Mutating a nanobody against a RelE/StbE family toxin

A phenylalanine on a helix, with leucines and positively charged side chains for neighbours, was the most distinctive residue of this binding site. It belonged to the target, a bacterial addiction module toxin of the RelE/StbE family. All structures and binding effects described here came from a predictive model, not from experiments.

Target sequence: MFQIVASTKFLKDLKLLKKRSRADFDLLEAFITKLSISGHEGVDKKHRPHKLKGEYSGYWECHVKPDLLLIWNENSEILLLELVRTGTHSDLF

Starting nanobody (VHH): QLQLVESGGGLVQAGGSMRLSCAASRNSDFLYMGWHRQAPGKQRELVAKIFLAPIIYADSVKGRFTISRDNTKNTVYLQMNSLKVEDTAVYYCAAFDLDTQEEYWGQGTQVTVSS

The predicted pose of the binder on its target:
């Protein structure tokens, strides 16, 4: 089980997500709970988990739903999971 | 302003049990709620927290303490079993309110474990 931390940007993203859609906020909360158990290895392939490239090399991304993304950093050596960003594709890219 | 009110502390014999409660003064979405403790002459340390839904425990309390939350998500509990003298501390409730983006602390409740 991973310890969870959140970046300052993630906290702002999460507040925005809650304002936009309580349902999406609740869905993300449930997704993060499952993610904390096994990290990327526990993510169902329908969510398309993959590593980002370029300046975010090493960070993970997946689709919580088609228009809701989660970006996190995962260090399995210390069981630490950093929540980095969340939002729509246009919010993040 | 959000206030966190702890209750349930006191004196208990080693091997005993105690339950702490912490209630937020208003409804909010909390990124985390949890308990820290500070023993005499020591630094404040995390005991347990609920981060959204995942639960994190300090190694020293795993298997003995259980953190939980009520259905409204505004009250957090700490069930402490198999208490040891070294669990003696002031226990503080802490919560991070997502709406204000601020961390709040209770004033603390004394837990004393006698041998």
């Amino acid at each position: 089980m991973f310890q969870i931390v959140a970046s300052t940007k993630f906290l702002k993203d999460l507040k925005l997500l809650k304002k936009r859609s309580r349902a999406d906020f609740d869905l993300l909360e449930a997704f993060i709970t499952k993610l904390s158990i096994s990290g990327h290895e526990g993510v169902d392939k329908k969510h398309r988990p993959h590593k980002l490239k370029g300046e975010y090399s090493g960070y993970w991304e997946c689709h919580v739903k088609p228009d809701l993304l989660l970006i996190w950093n995962e260090n399995s050596e210390i069981l630490l999971l950093e929540l980095v960003r969340t939002g729509t594709h246009s919010d993040l890219f | 302003q959000l206030q966190l009110v702890e209750s349930g502390g006191g004196l208990v014999q080693a091997g005993g049990s105690m339950r702490l409660s912490c209630a937020a003064s208003r409804n909010s979405d909390f990124l985390y709620m949890g308990w820290h403790r500070q023993a005499p002459g020591k630094q404040r340390e995390l005991v347990a927290k609920i981060f959204l839904a995942p639960i994190i425990y300090a190694d020293s309390v795993k298997g003995r303490f259980t953190i939980s939350r009520d259905n409204t998500k505004n009250t957090v509990y700490l069930q402490m079993n198999s208490l040891k003298v070294e669990d003696t501390a002031v226990y503080y409730c802490a919560a991070f309110d997502l709406d204000t983006q601020e961390e709040y602390w209770g004033q603390g409740t004394q837990v004393t474990v006698s041998s």

Residues are numbered sequentially along each chain, not by an antibody scheme. Of the binder's three recognition loops, CDR1 and CDR3 faced the target's helical surface from Leu11 to Phe25. CDR2 lay against the target's strand residue Ile4 and its helical residues from Glu29 to Ser36.

The first step, Q101H in CDR3, sent computed binding far down. The binder's Gln101 had rested against target Leu11 and Lys15 and formed a hydrogen bond to the Leu11 backbone. Histidine gave no reliable pose, perhaps because its ring could not place a donor where the flexible amide had.

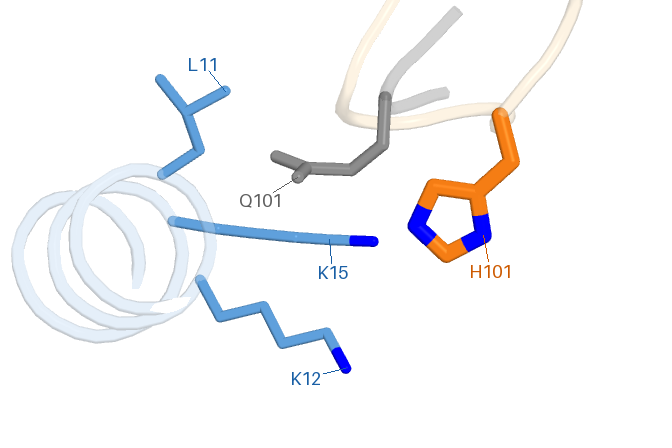
Q101H, with the old side chain in gray, the new one in orange, and target Leu11, Lys12 and Lys15 in blue. Only one of the repeated predictions is pictured each time, with dashes for its possible hydrogen bonds; only those that persist from model to model count as bonds in the text.

D29Q, in CDR1, was far inferior by the score to the starting design. The binder's Asp29 had formed salt bridges with target Lys18 and Arg22 and touched Phe25. Glutamine is polar but neutral, so lost charge pairing may explain why the binder could no longer be placed with confidence.

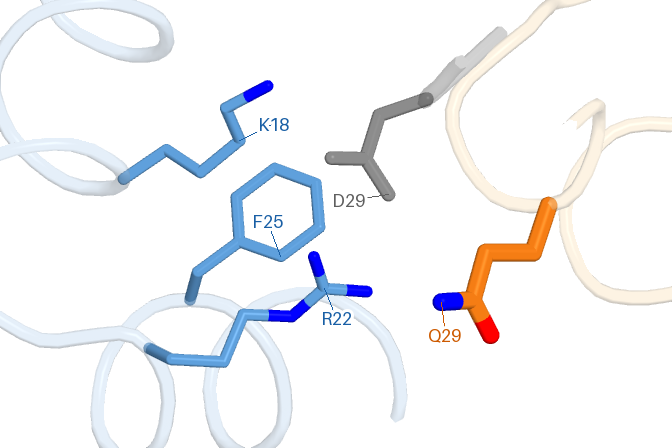
D29Q laid onto the earlier pose, with target Lys18, Arg22 and Phe25.

With Q101I, computed binding fell steeply. Isoleucine might seem a natural partner for target Leu11, but its side chain cannot donate the hydrogen bond that glutamine supplied. No dependable complex emerged.

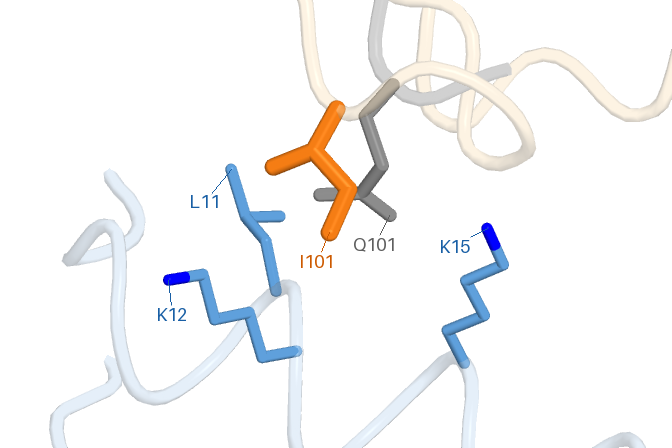
Q101I beside target Leu11, Lys12 and Lys15.

F51L, in CDR2, also took computed binding far down. The binder's Phe51 had lain against target Ile4. Leucine is hydrophobic too, but may have covered the strand less well than a broad ring; its own contacts were uncertain.

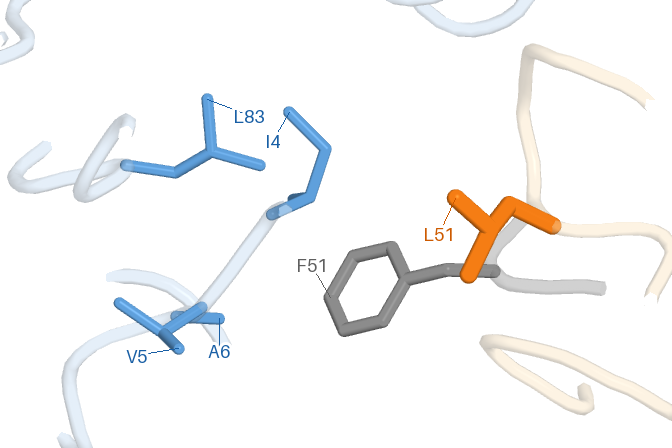
F51L with target Ile4, Val5, Ala6 and Leu83.

The CDR3 mutation F96I was inferior by the score. The binder's Phe96 had leaned on target Leu11, which the shorter isoleucine may have struggled to reach, though the pose was too doubtful to confirm this.

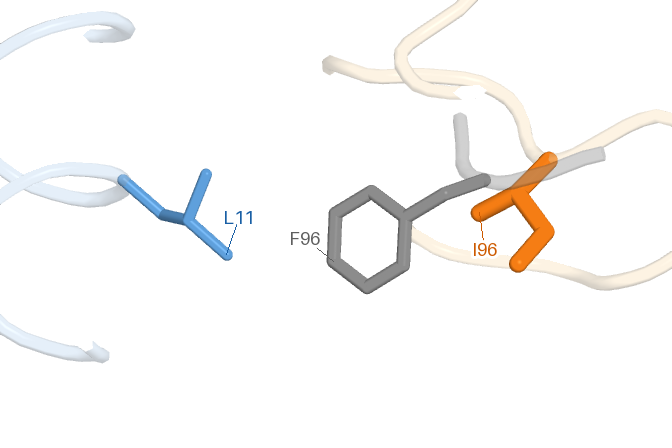
F96I near target Leu11.

Computed binding dropped sharply with Q101Y. Tyrosine can donate a hydrogen bond, but from the end of a long, rigid group, probably a poor geometry for the target's Leu11 backbone. The model found no convincing arrangement.

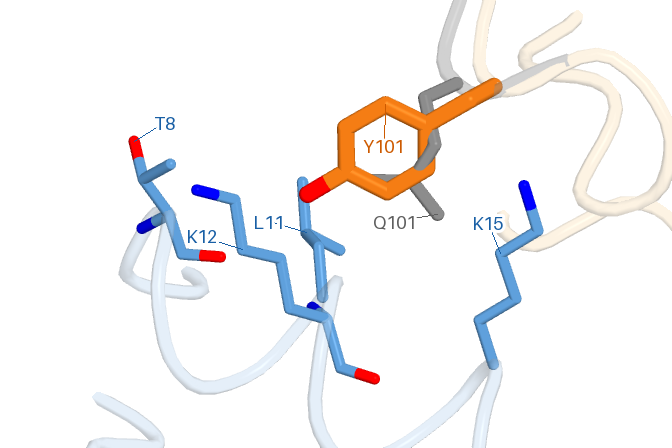
Q101Y with target Thr8, Leu11, Lys12 and Lys15.

P54F, in CDR2, proved far inferior by the score. The binder's compact Pro54 had nestled between target Ile4 on the strand and Thr33 and Ser36 on the helix. Phenylalanine was plausibly too bulky for that space, and its placement was unreliable.

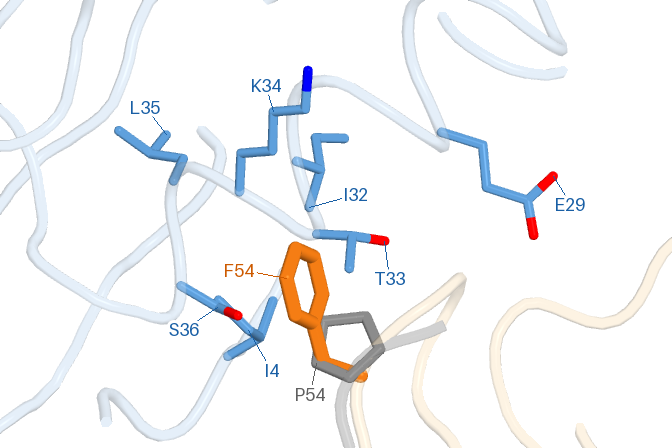
P54F laid onto the earlier pose, among target residues including Ile4, Ile32, Thr33 and Ser36.

D29H lowered computed binding. Histidine is mostly uncharged at neutral pH and presumably could not replace the salt bridges to target Lys18 and Arg22. Its contacts could not be established.

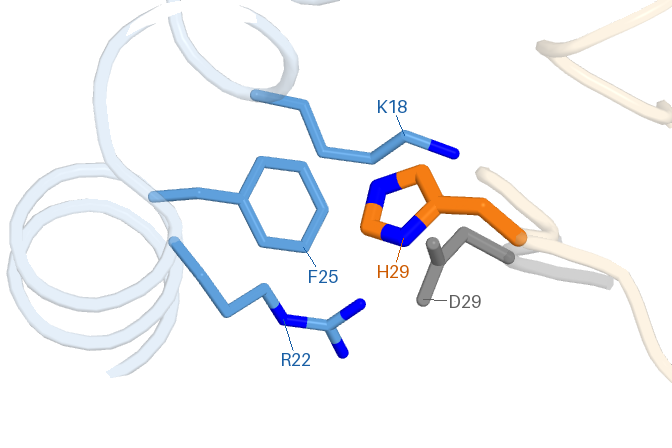
D29H laid onto the earlier pose, with target Lys18, Arg22 and Phe25.

After F96W, computed binding was much lower. Tryptophan kept an aromatic surface available for target Leu11 but yielded no trustworthy pose. Taken with the isoleucine result, this suggested that the size and shape of binder Phe96 mattered beyond its hydrophobicity.

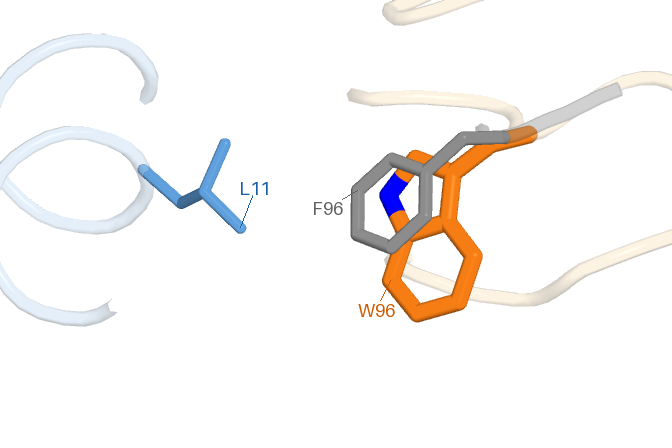
F96W near target Leu11.

D29W was far inferior by the score. It put a large neutral ring system where a small anion had paired with target Lys18 and Arg22, and the pose became uncertain. Every replacement tried here removed the negative charge, making that the likeliest shared cause.

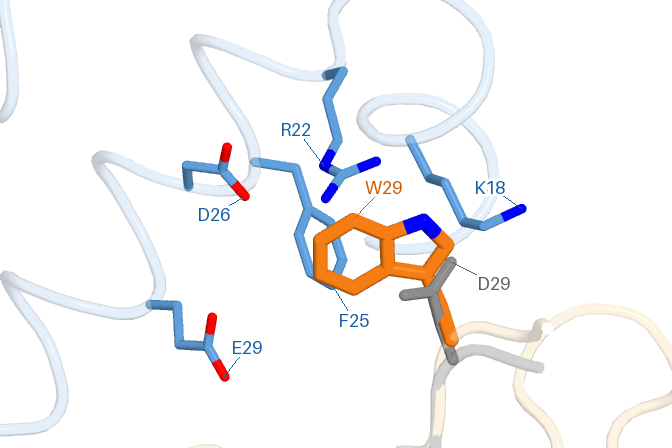
D29W with target Lys18, Arg22, Phe25, Asp26 and Glu29.

L52I, in CDR2, brought a large fall in computed binding. The binder's Leu52 had sat against target Glu29 and Ile32. Isoleucine only moves a branch closer to the backbone, and with no secure pose to inspect, the contacts did not explain so large a loss.

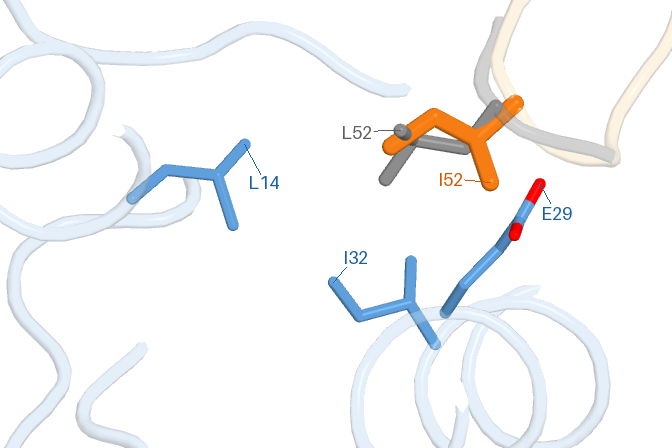
L52I with target Leu14, Glu29 and Ile32.

Q101W came out inferior by the score. Tryptophan has a ring NH, but it probably could not reproduce glutamine's bond to the target's Leu11 backbone. The binding arrangement was left in doubt.

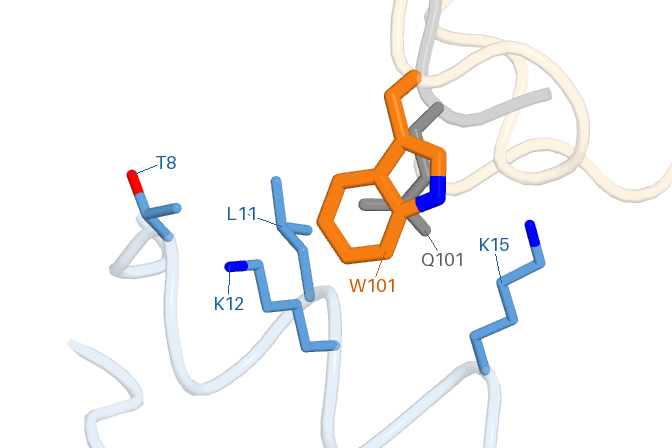
Q101W with target Thr8, Leu11, Lys12 and Lys15.

Computed binding went far down with D99S in CDR3. The binder's Asp99 had made a backbone hydrogen bond to target Lys15 and a salt bridge with Lys18. Serine could in principle keep a backbone bond, so the missing charge was the likelier problem, though no firm pose was available to check.

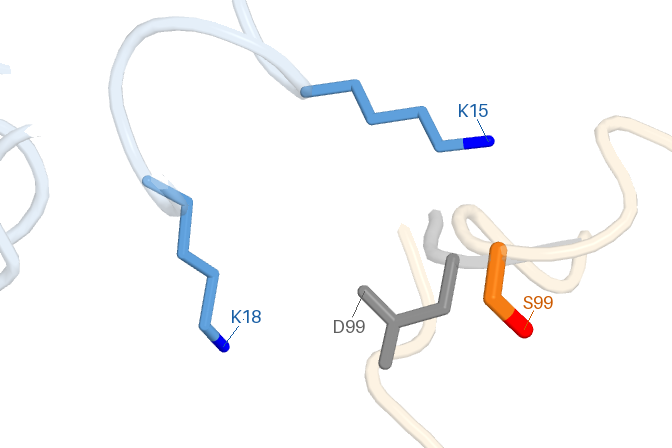
D99S beside target Lys15 and Lys18.

Next door, L98Y was greatly inferior by the score. The binder's Leu98 had fitted against target Leu14, Lys15 and Phe25. Tyrosine could not be placed reliably; its ring may have crowded this patch, or its hydroxyl may have lacked a partner.

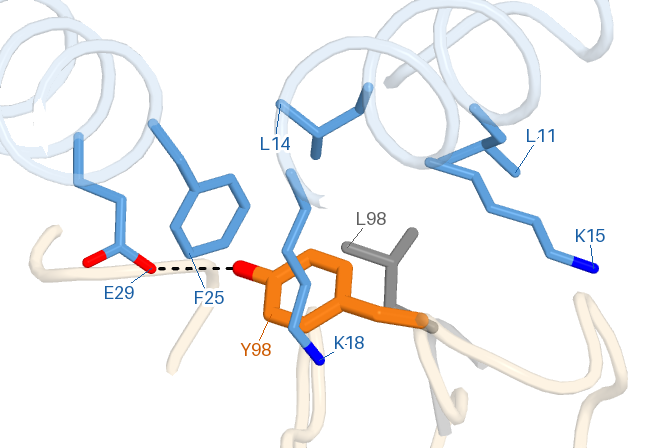
L98Y among target Leu11, Leu14, Lys15, Lys18, Phe25 and Glu29.

Q101L reduced computed binding. Leucine is close to glutamine in size but has no polar tip, and it too left the pose unsettled. The replacements together suggested that the amide's bond to target Leu11 was hard to imitate, without explaining why leucine and tryptophan cost less than the others.

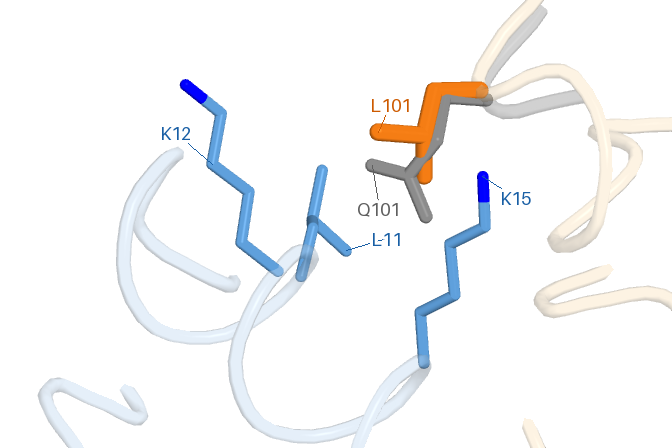
Q101L beside target Leu11, Lys12 and Lys15.

D99Y was far inferior by the score, leaving the starting sequence as the best design so far. Like serine, tyrosine offered no charge to target Lys18 and gave no credible complex. Similar losses with a small and a large side chain pointed to charge more than size.

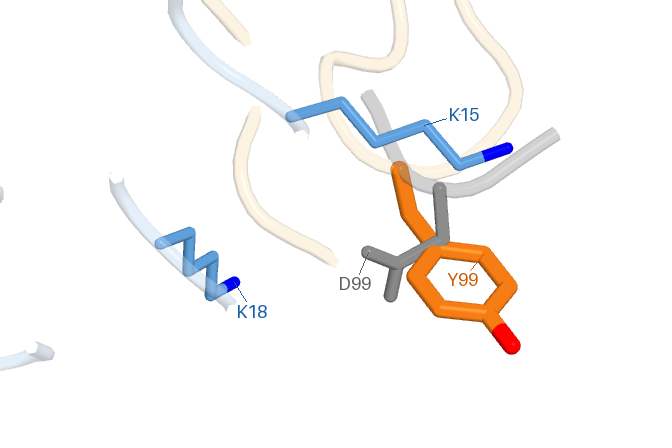
D99Y beside target Lys15 and Lys18.

With P54V, computed binding went up, and this became the best design so far. Valine kept proline's contacts with target Ile4, Thr33 and Ser36, while the adjacent binder residue Ala53 gained one with target Glu29. Staying compact, unlike phenylalanine, while releasing proline's backbone constraint may have let CDR2 settle against the helix.

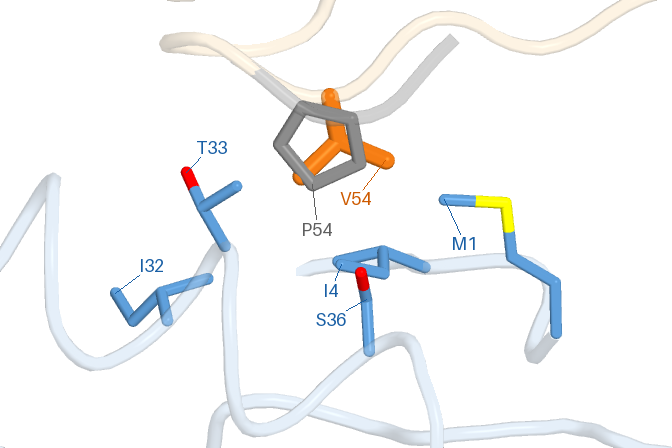
P54V with target Met1, Ile4, Ile32, Thr33 and Ser36.

I56L, added to the P54V design, left computed binding about the same and was not kept. The binder's Ile56 in CDR2 only grazed target Gln3 and Ile4, and leucine brushed those and Phe2 just as lightly. Such marginal contact probably made the side chain's branching unimportant.

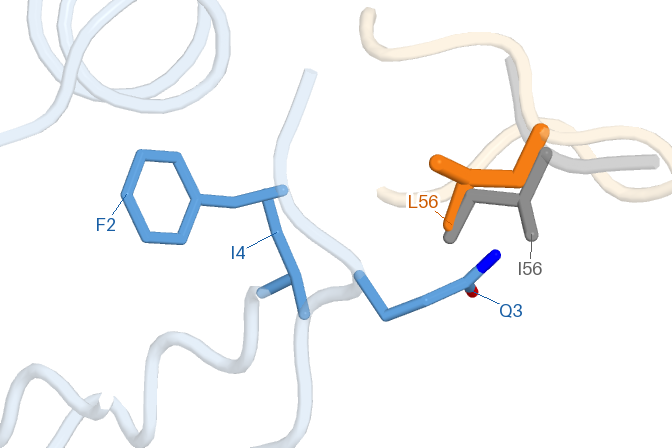
I56L near target Phe2, Gln3 and Ile4.

L98I was superior by the score to the P54V design on which it was made, and was kept. Isoleucine retained the contacts with target Leu14, Lys15 and Phe25 and added Lys18. Lysine has a hydrocarbon stem beneath its charged tip, and isoleucine's shape may have matched this nonpolar surface better than leucine or the bulkier tyrosine.

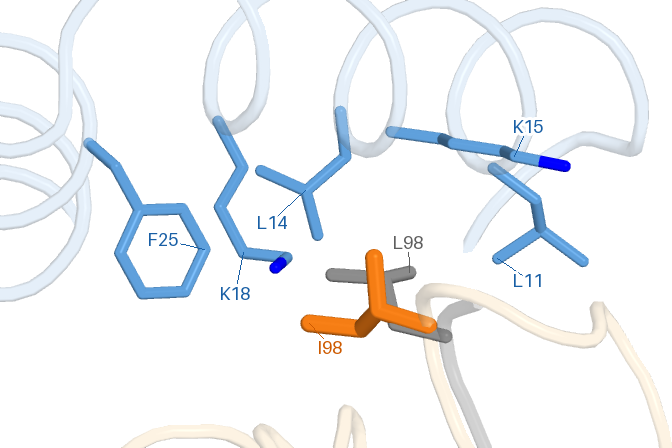
L98I among target Leu11, Leu14, Lys15, Lys18 and Phe25.

The best design overall combined P54V and L98I. It was far superior to the start by the score, and its interface was predicted with moderate confidence.

Final sequence: QLQLVESGGGLVQAGGSMRLSCAASRNSDFLYMGWHRQAPGKQRELVAKIFLAVIIYADSVKGRFTISRDNTKNTVYLQMNSLKVEDTAVYYCAAFDIDTQEEYWGQGTQVTVSS

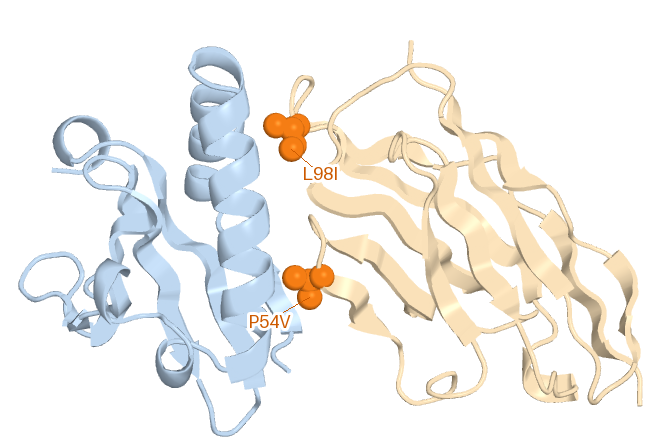
The whole final complex, with the target in pale blue, the binder in pale orange, and the side chains changed by P54V and L98I as orange spheres.

For this target, the predictions favored polar anchors around closely fitted hydrophobic side chains. The anchors were binder Asp29 facing target Lys18 and Arg22, binder Asp99 facing target Lys18, and binder Gln101 bonding to the target's Leu11 backbone. Compact, beta-branched residues were preferred at two binder positions: valine at 54, against target Ile4 and Ser36, and isoleucine at 98, against the patch around target Phe25.

The predictions also favored retaining binder Phe51 against target Ile4 and Leu83, Leu52 against target Glu29 and Ile32, and Phe96 against target Leu11. Binder Leu31 touched target Leu11 and framework Lys73 paired with target Glu29, but neither was varied. The changes to avoid were neutralizing either aspartate, replacing the glutamine, and putting aromatic rings at 54 or 98. Even conservative swaps depended on their surroundings: leucine to isoleucine raised computed binding at position 98 and sharply lowered it at 52.